User: Which surface of the target does this 86-residue minibinder cover? The target is UDP-4-amino-4,6-dideoxy-N-acetyl-beta-L-altrosamine N-acetyltransferase from Sulfuricurvum.

Target sequence: MRVQLLDFTTLDKEMLTTVLAWRNHSDIRHWMLSDDEISMQNHLQFVESLKNRADKRYFLVQREDAYIGVIDFTDITQNSAEIGIYSNPYMRGVGEALMHALIEYGFSTLGVKMLVATVFTDNERAKHLYEKFDFTETNRTFYKGREMIIMERSK

Starting binder: MDELERFVRRINDLFQDLVRRSDDDDVFRYYRRFLRIVRDYRRDDDRDSRRRLLRDLLRVLLELYRYLRGQRGRPPKPDDDEPFLR

In silico complex, binder last:
């Protein structure tokens, strides 16, 4: 099933409000680096900041008539990108579709040779999804007392 | 060449100790930059790449050192509410 990637910088305010509500949903927010809610003002400022940089790209993912989640790439260089994914919390079973879109965009469109995910060690769902798509643990790190694993996949 | 890799691993261990003890987001970002430099070197394993790795590592470490000595409040960072995730 093919998907369409909608750049955050092209979304209208209604869609930006929707993705913010997903990002702030407790099932999503808990696994982000900050568990704090993001204000609409900060969200809009962040999205505006994306317009003038090449090191970050954020996409709303649309499959047919449904908006299924967000994928993102940060710290983009010629060689690698850090990745992020969060689903529409009111849908189930969309993680694989999101991951397929992410891998295709990263390797084919961005042209990077490696994708890097950083995930809290107790986020079993995300860890399992990354492993299913051939990411492997290469390092560990910490953020404010919580342990994370760094997982990598090469093209 | 095992010795350069051992050196990089020792730096990584010390950096992780700092990151583990720190609440400073910019310290964490310096560590992410260190990791990115190491990744880039491992993809290009020739003599010039080894010299660039050492130069770039030294630069990151010196910048971190100066940051830690001169910090007088949190440096301004563009509002980035969507950090790398999971």
């Amino acid at each position: 099933m093919r998907v369409q990637l909608l750049d955050f910088t092209t979304l209208d305010k209604e869609m930006l409000t929707t993705v913010l509500a997903w990002r702030n949903h407790s099932d999503i927010r808990h696994w982000m680096l900050s568990d704090d809610e993001i204000s609409m003002q900060n969200h809009l400022q962040f999205v505006e900041s994306l317009k003038n940089r090449a090191d970050k790209r954020y996409f709303l993912v649309q499959r047919e008539d449904a908006y299924i989640g967000v994928i993102d790439f940060t710290d983009i260089t010629q060689n690698s990108a850090e990745i992020g994914i969060y689903s529409n919390p009111y849908m189930r079973g969309v993680g694989e579709a999101l991951m397929h879109a992410l891998i295709e965009y990263g390797f084919s469109t961005l042209g990077v040779k490696m994708l890097v995910a950083t995930v809290f060690t107790d986020n079993e769902r995300a860890k399992h999804l990354y492993e299913k798509f051939d990411f492997t643990e290469t390092n560990r790190t910490f953020y404010k007392g919580r342990e994370m694993i760094i997982m990598e996949r090469s093209k | 060449m095992d010795e350069l890799e051992r050196f990089v691993r020792r730096i990584n261990d010390l950096f992780q100790d700092l990151v583990r003890r720190s609440d400073d987001d910019d310290v964490f970002r310096y560590y992410r930059r260190f990791l990115r430099i190491v990744r880039d070197y491992r993809r290009d394993d020739d003599r010039d790449s080894r010299r660039r790795l050492l130069r770039d590592l030294l630069r990151v470490l010196l910048e971190l050192y100066r940051y830690l000595r001169g910090q007088r409040g949190r440096p301004p960072k563009p509002d980035d509410d969507e950090p790398f995730l999971r």

Expert: Mostly an exposed face of beta strands. Two binder helices lie across it, from around target Phe142 and Tyr143 to the acidic Asp75, Glu82 and Glu152, while the binder's tail reaches toward target Met32 and Phe46. All structures and outcomes here are computed, with binding judged from modelled interfaces rather than measured.

User: What does R32K do in the binder's second helix?

Expert: Arg32 only grazes target Glu82. With lysine, predicted affinity increases, and this mutant becomes the working design. Lys32 forms a salt bridge with target Glu82 and a hydrogen bond to Thr118, so its compact charged tip probably fits between them better than arginine's broad one.

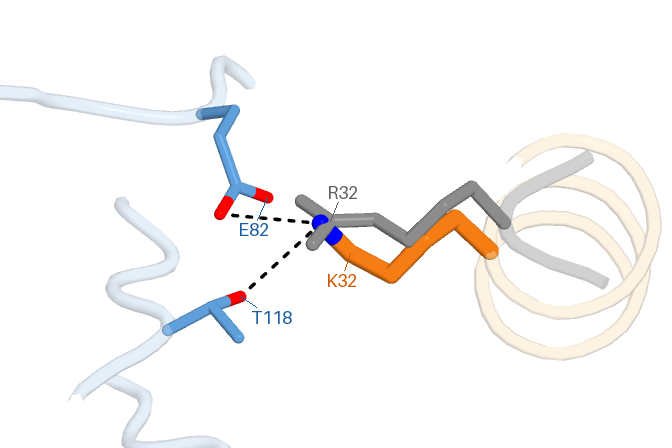
R32K beside target Glu82 and Thr118, with the old side chain gray, the new one orange and target residues blue. Here and below, any dashes link polar atoms that lie close in one sampled model; some don't hold up in repeat predictions, and the text doesn't count them.

User: And R86L, at the end of the tail?

Expert: Arg86 rests against target Met32. The mutation is predicted to be neutral and is not kept. The pose shifts, and Leu86 meets target Ile28, Trp31, Ile85 and Tyr86, with a backbone hydrogen bond to Ile85. These nonpolar neighbours should suit leucine, yet bring no net gain.

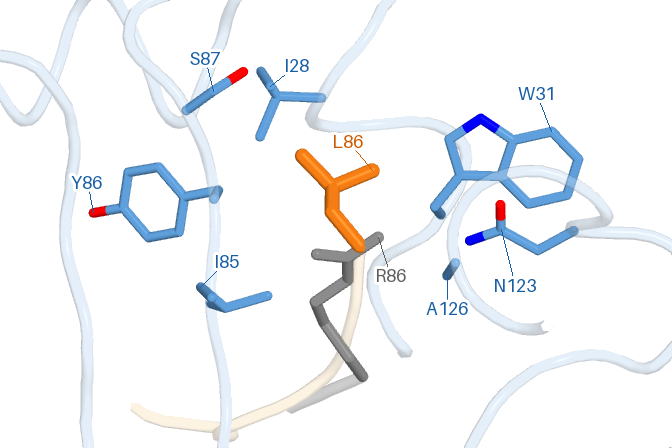
R86L near target Ile28, Trp31, Ile85 and Tyr86, with the old binder overlaid on the new pose.

User: What about N12T/R20F/R86L?

Expert: In the first helix, Asn12 brushes target Asn139 and Arg20 lies against target Phe142; Arg86 touches target Met32. This mutant ranks far lower, and its placement is too uncertain to read contacts from. Since R86L alone is neutral, suspicion falls on the helix mutations or on the combination.

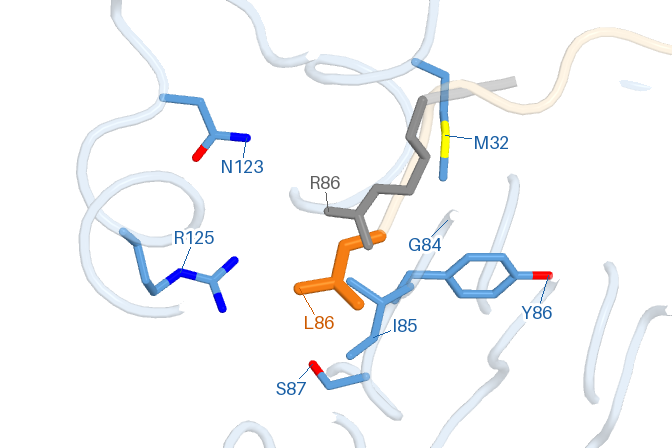
R86L near target Met32 and Tyr86, with the mutant overlaid on the earlier design's pose.

User: How does K32I fare?

Expert: Lys32 bonds with target Glu82 and Thr118. Predicted affinity decreases sharply. Ile32 touches target Ile150 but can form neither polar link, and the binder shifts, losing first-helix contacts with target Arg140 and Phe142. The site appears to need a positively charged hydrogen-bond donor more than nonpolar bulk.

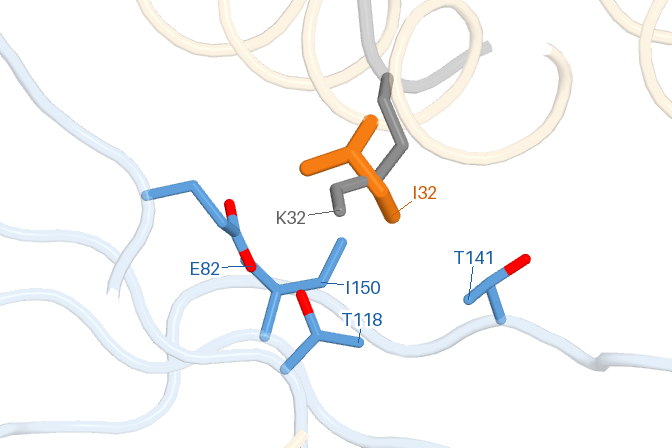
K32I among target Glu82, Thr118, Thr141 and Ile150.

User: What happens with D44H/D81W/F84Y?

Expert: These are loop positions: Asp44 skims target Asn79, Asp81 contacts target Phe46, and Phe84 contacts target Ile38. The mutant ranks about level, so the working design stands. His44 remains peripheral, Trp81 meets target Asn42, and Tyr84 settles among target Arg23, Ile38, Phe46 and Tyr58, hydrogen-bonding to His43. The contacts don't explain the lack of benefit.

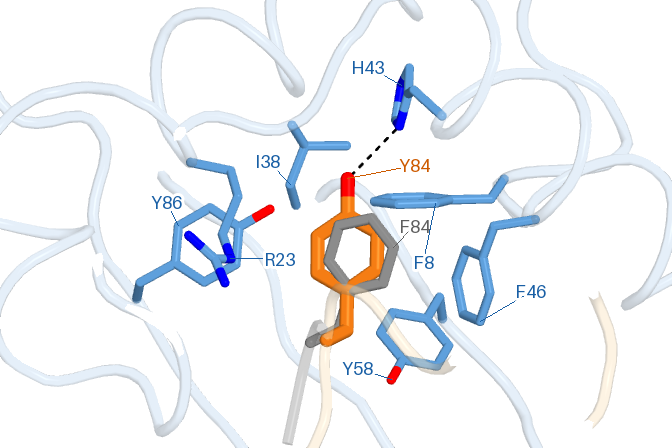
F84Y among target Arg23, Ile38, His43, Phe46 and Tyr58.

User: And F84H alone?

Expert: Phe84 starts against target Ile38. Histidine is predicted to be neutral and is not adopted. It lies against target Thr74 instead, which suggests that the tail has several comparable resting places.

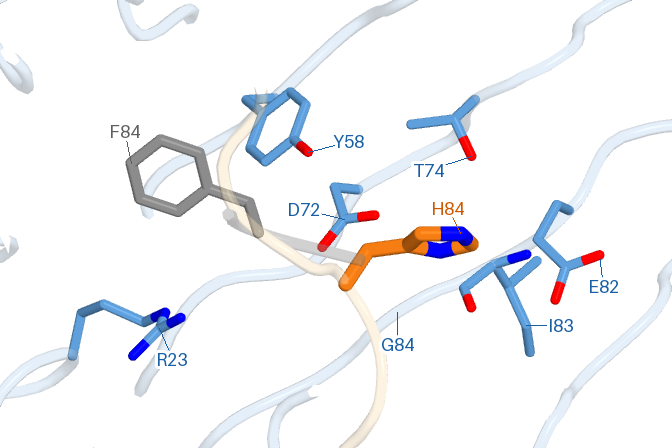
F84H near target Tyr58, Asp72 and Thr74.

User: What about F84Q?

Expert: This removes the ring that touches target Ile38. Predicted affinity is essentially unchanged, and Phe84 stays. Gln84 makes only glancing contact with target Met32, Asp72 and Gly84, so an aromatic side chain seems dispensable here.

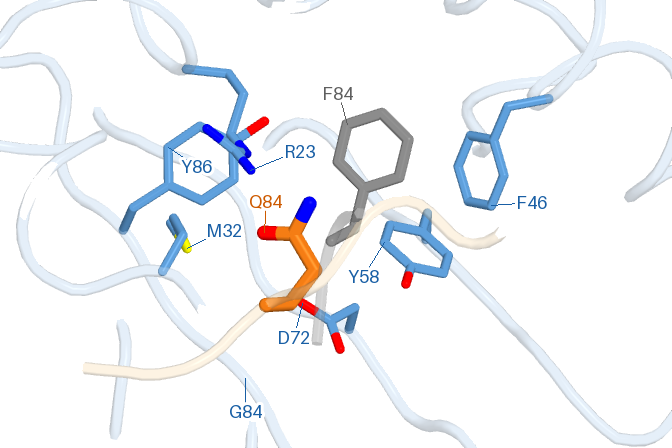
F84Q near target Met32, Asp72 and Gly84.

User: Back in the second helix, what does Y31H do?

Expert: Tyr31 leans on target Thr141. The mutant comes out far ahead in the prediction and becomes the working design. His31 keeps that contact and adds a hydrogen bond to the threonine. Binder Asn12 also bonds to target Asn139, while binder Phe28 and Lys32 settle against target Thr141 and Thr118, respectively. The smaller polar ring probably matches the threonine's hydroxyl while letting the helices seat more closely.

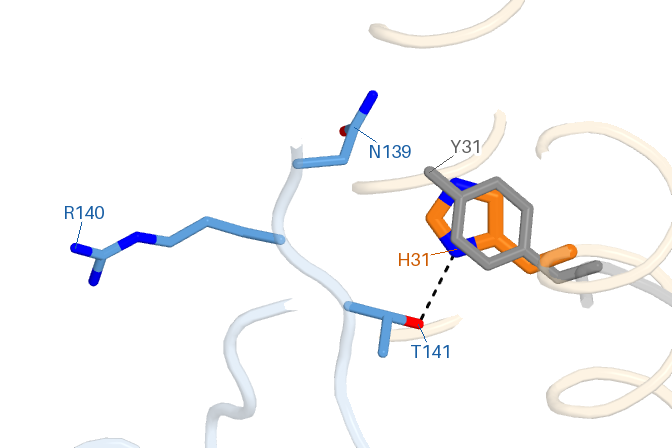
Y31H beside target Asn139, Arg140 and Thr141.

User: How does L85Q compare with that design?

Expert: Leu85, in the tail, touches target Leu33. The two designs rank about the same, and leucine stays. Gln85 only skims target residues such as Met32 and Tyr58, suggesting that the leucine contact contributes little.

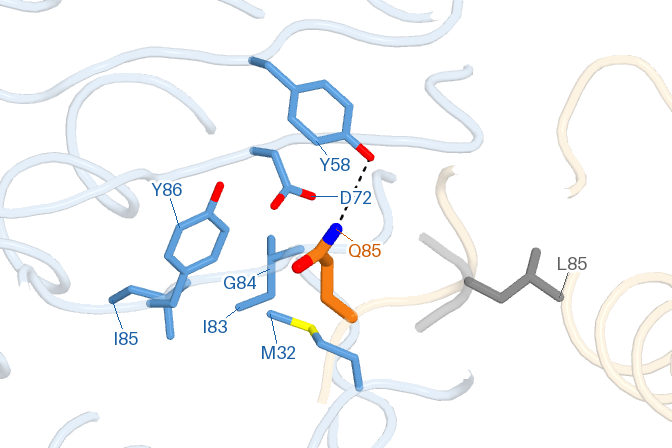
L85Q near target Met32, Tyr58 and Gly84, with the old binder superposed on the new pose.

User: And N12Q/F28A/L85Y?

Expert: Asn12 hydrogen-bonds to target Asn139. Phe28, in the second helix, nestles among target Leu33, Thr141, Tyr143 and Met148, and binder Leu85 also touches that leucine. The mutant is far inferior by the score. In a shifted pose, Gln12 keeps its bond and Tyr85 gains one to target His43, but Ala28 hardly reaches target Phe142 and Tyr143. Emptying the ring's largely hydrophobic site is a likely cause, though F28A is not tested alone.

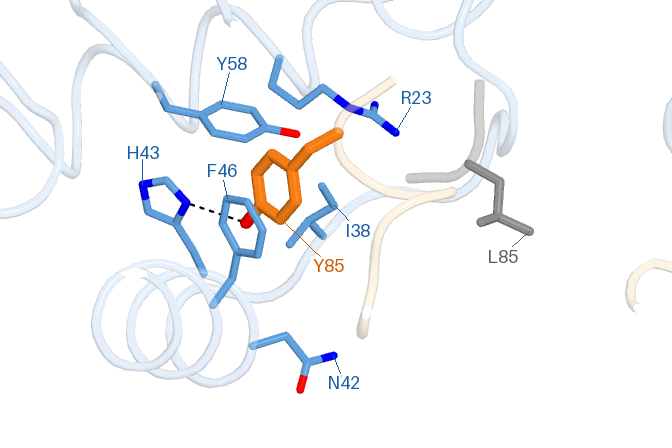
L85Y near target Ile38, His43, Phe46 and Tyr58, with the old binder overlaid on the new pose.

User: What does F28Y do?

Expert: Phe28 sits against target Leu33, Thr141, Tyr143 and Met148. Tyrosine is predicted to be neutral and is not kept. It retains all those neighbours, although binder Lys32 loses its packing against target Thr118. The shared ring probably does the work, with the hydroxyl merely tolerated.

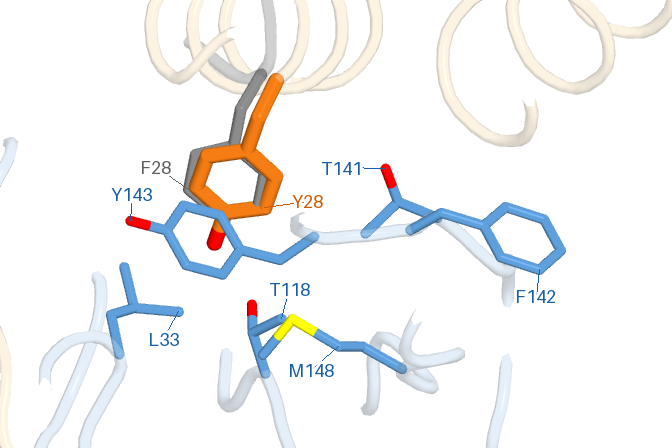
F28Y among target Leu33, Thr141, Tyr143 and Met148.

User: What about N12W/D23G/R36P?

Expert: Asn12 bonds to target Asn139, the loop residue Asp23 grazes target Lys144, and Arg36 in the second helix pairs with target Asp75. The combination is predicted to be strongly deleterious. Gly23 still grazes the lysine, but neither Trp12 nor Pro36 holds a lasting contact, and binder Arg39 and Arg43 lose packing. Proline lacks a backbone NH and may distort the helix, though its effect cannot be separated from the lost polar bonds.

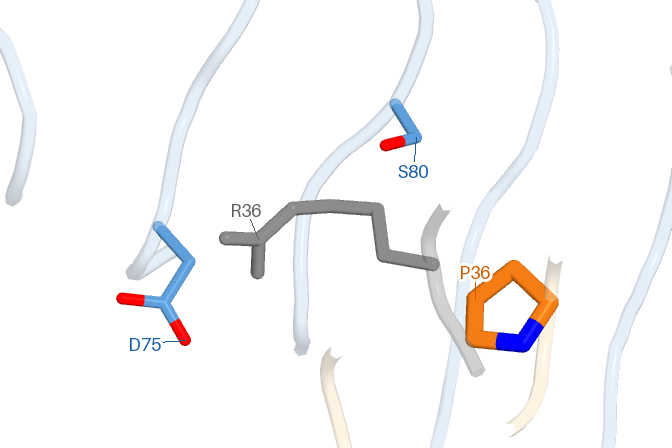
R36P beside target Asp75 and Ser80.

User: How does F28T/E82F/P83Y turn out?

Expert: Phe28 occupies its site by target Tyr143 and Met148. In the tail, the binder's own Glu82 forms a salt bridge with target Lys56, and Pro83 touches target Phe46. The mutant comes out behind in the prediction. Thr28 hydrogen-bonds to the backbone of target Phe142, both new rings meet target Ile38, and binder Asp25 loses its bonds to target Tyr143 and Lys144. This again fits a need for a ring at binder position 28, though the tail mutations may contribute.

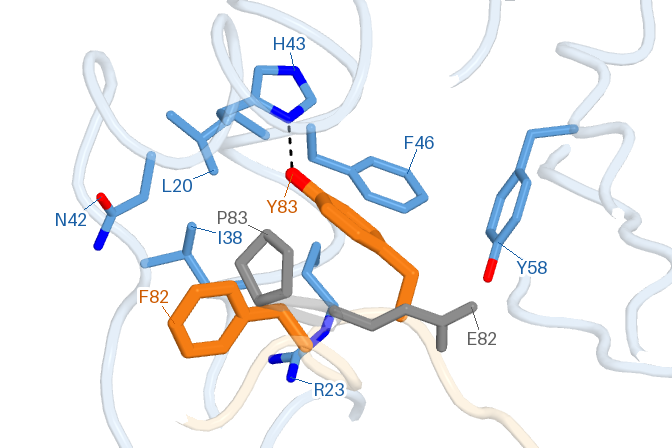
P83Y and E82F near target Ile38 and Phe46, with the old binder superposed on the new pose.

User: And D25A/R39A/R43F, all in the second helix?

Expert: Asp25 bonds to target Tyr143 and Lys144. Arg39 touches target Val116 and pairs with Glu152, while Arg43 lies on target Met114 and hydrogen-bonds to Ser154. The mutant ranks higher and becomes the working design. Ala25 still touches target Tyr143, Ala39 makes little contact, and Phe43 rests on target Asn79, Lys113 and Met114. Binder Leu35 and Arg36 gain contacts with target Ile150 and Asp75, respectively. A ring may suit the methionine and the lysine's carbon chain, and the alanines may let the helix approach, but no single mutation can be credited.

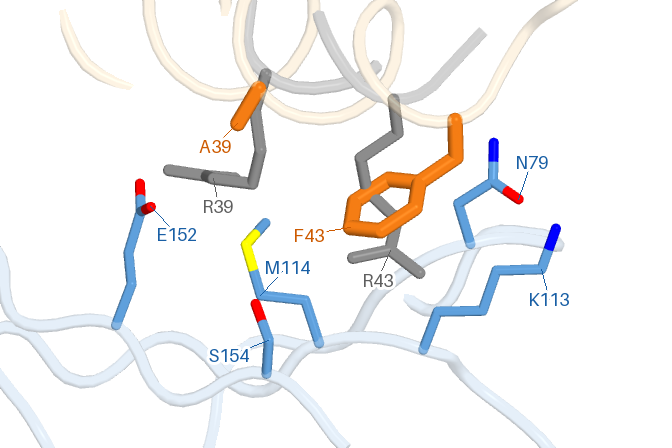
R43F and R39A near target Asn79, Lys113, Met114 and Glu152, with the old binder overlaid on the new pose.

User: What does R86H do on that background?

Expert: Arg86 now only brushes the target, around Met32 and Phe46. Predicted affinity holds about steady, so arginine stays. The pose shifts, with His86 lying against target Ile38, Phe46 and Tyr58 and hydrogen-bonding to His43. Extra tail contacts again fail to track the outcome, perhaps because the tail is mobile.

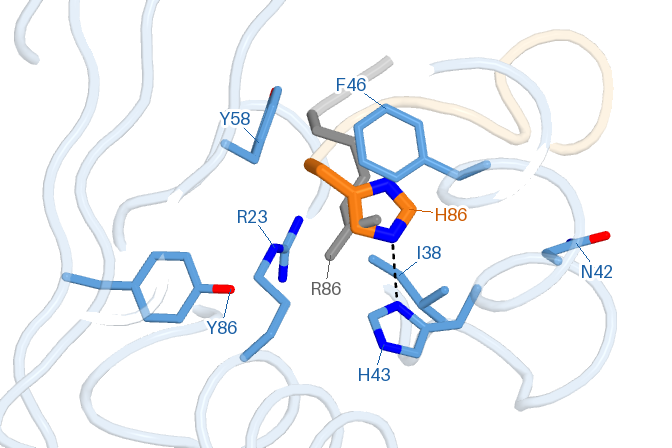
R86H among target Ile38, His43, Phe46 and Tyr58.

User: And D80E?

Expert: Asp80, in the tail, has marginal contact with target Lys144. The mutant is equivalent by the score and is not carried forward. Glu80 finds no consistent partner, so the longer acid probably stays in solvent.

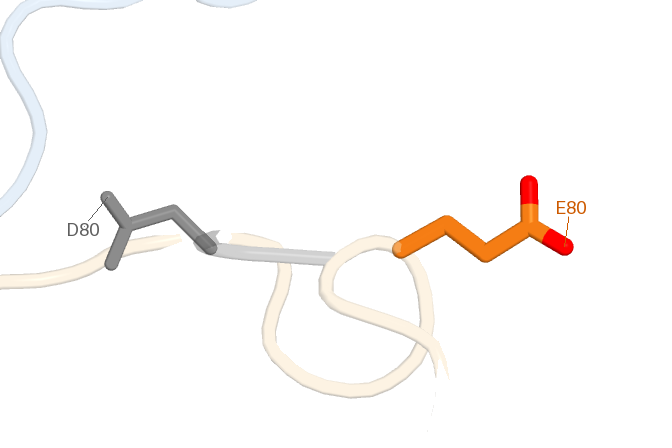
D80E with the old binder superposed on the new pose and no target residue near enough to draw.

User: What about F28Y in the current working design?

Expert: Phe28 still contacts target Leu33, Thr141, Tyr143 and Met148. The mutation is again predicted to be neutral, and phenylalanine stays. Tyr28 keeps the same partners, while binder Lys32 again loses packing against target Thr118. Either ring seems to fill the site.

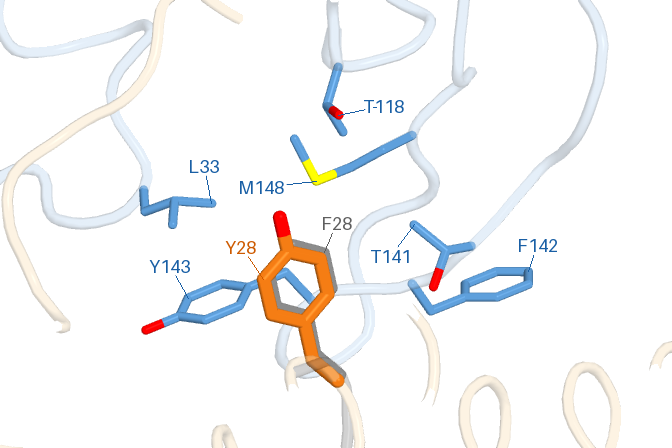
F28Y beside target Leu33, Thr141, Tyr143 and Met148.

User: Which design is best overall?

Expert: The one carrying D25A/Y31H/R32K/R39A/R43F. It comes out far ahead of the start in the prediction, and its interface is modelled with confidence.

Final sequence: MDELERFVRRINDLFQDLVRRSDDADVFRYHKRFLRIVADYRFDDDRDSRRRLLRDLLRVLLELYRYLRGQRGRPPKPDDDEPFLR

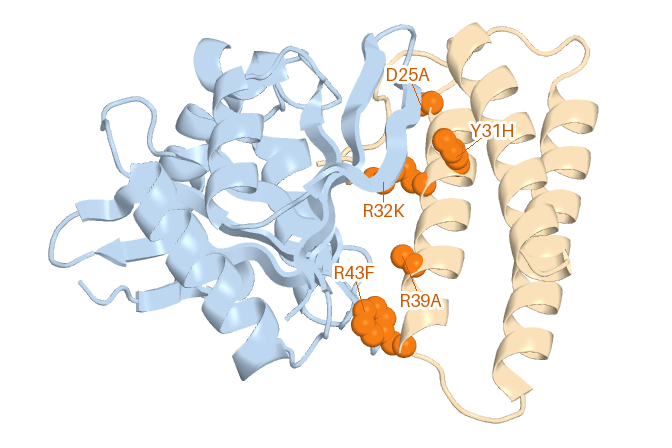
The final complex, with the target pale blue, the binder pale orange and side chains that differ from the start as orange spheres.

User: So what does this target want from a binder?

Expert: The predictions favor a second helix seated closely on the target's strands. The clearest evidence is for histidine at binder position 31, bonding to target Thr141, and lysine at 32, linking target Glu82 and Thr118. Position 28 appears to need an aromatic ring, phenylalanine or tyrosine, against target Leu33, Tyr143 and Met148. Alanines at 25 and 39 with phenylalanine at 43 are favored as a set, even at the cost of salt bridges.

Other contacts support this core in the model, though none is tested alone. Binder Arg36 and Asp40 hydrogen-bond to the target between Asp75 and Ser80, and Arg42 pairs with target Glu152. In the first helix, Asn12 and Gln16 bond to target Asn139, while Val19 and Arg20 cover target Phe142.

The predictions argue against isoleucine at binder position 32 and, less certainly, against small residues at 28, proline within the second helix, and changing Asn12 and Arg20 together. Added tail contacts bring no predicted gain, so the favored binder relies on well-fitted rings and precisely placed polar groups along its helices.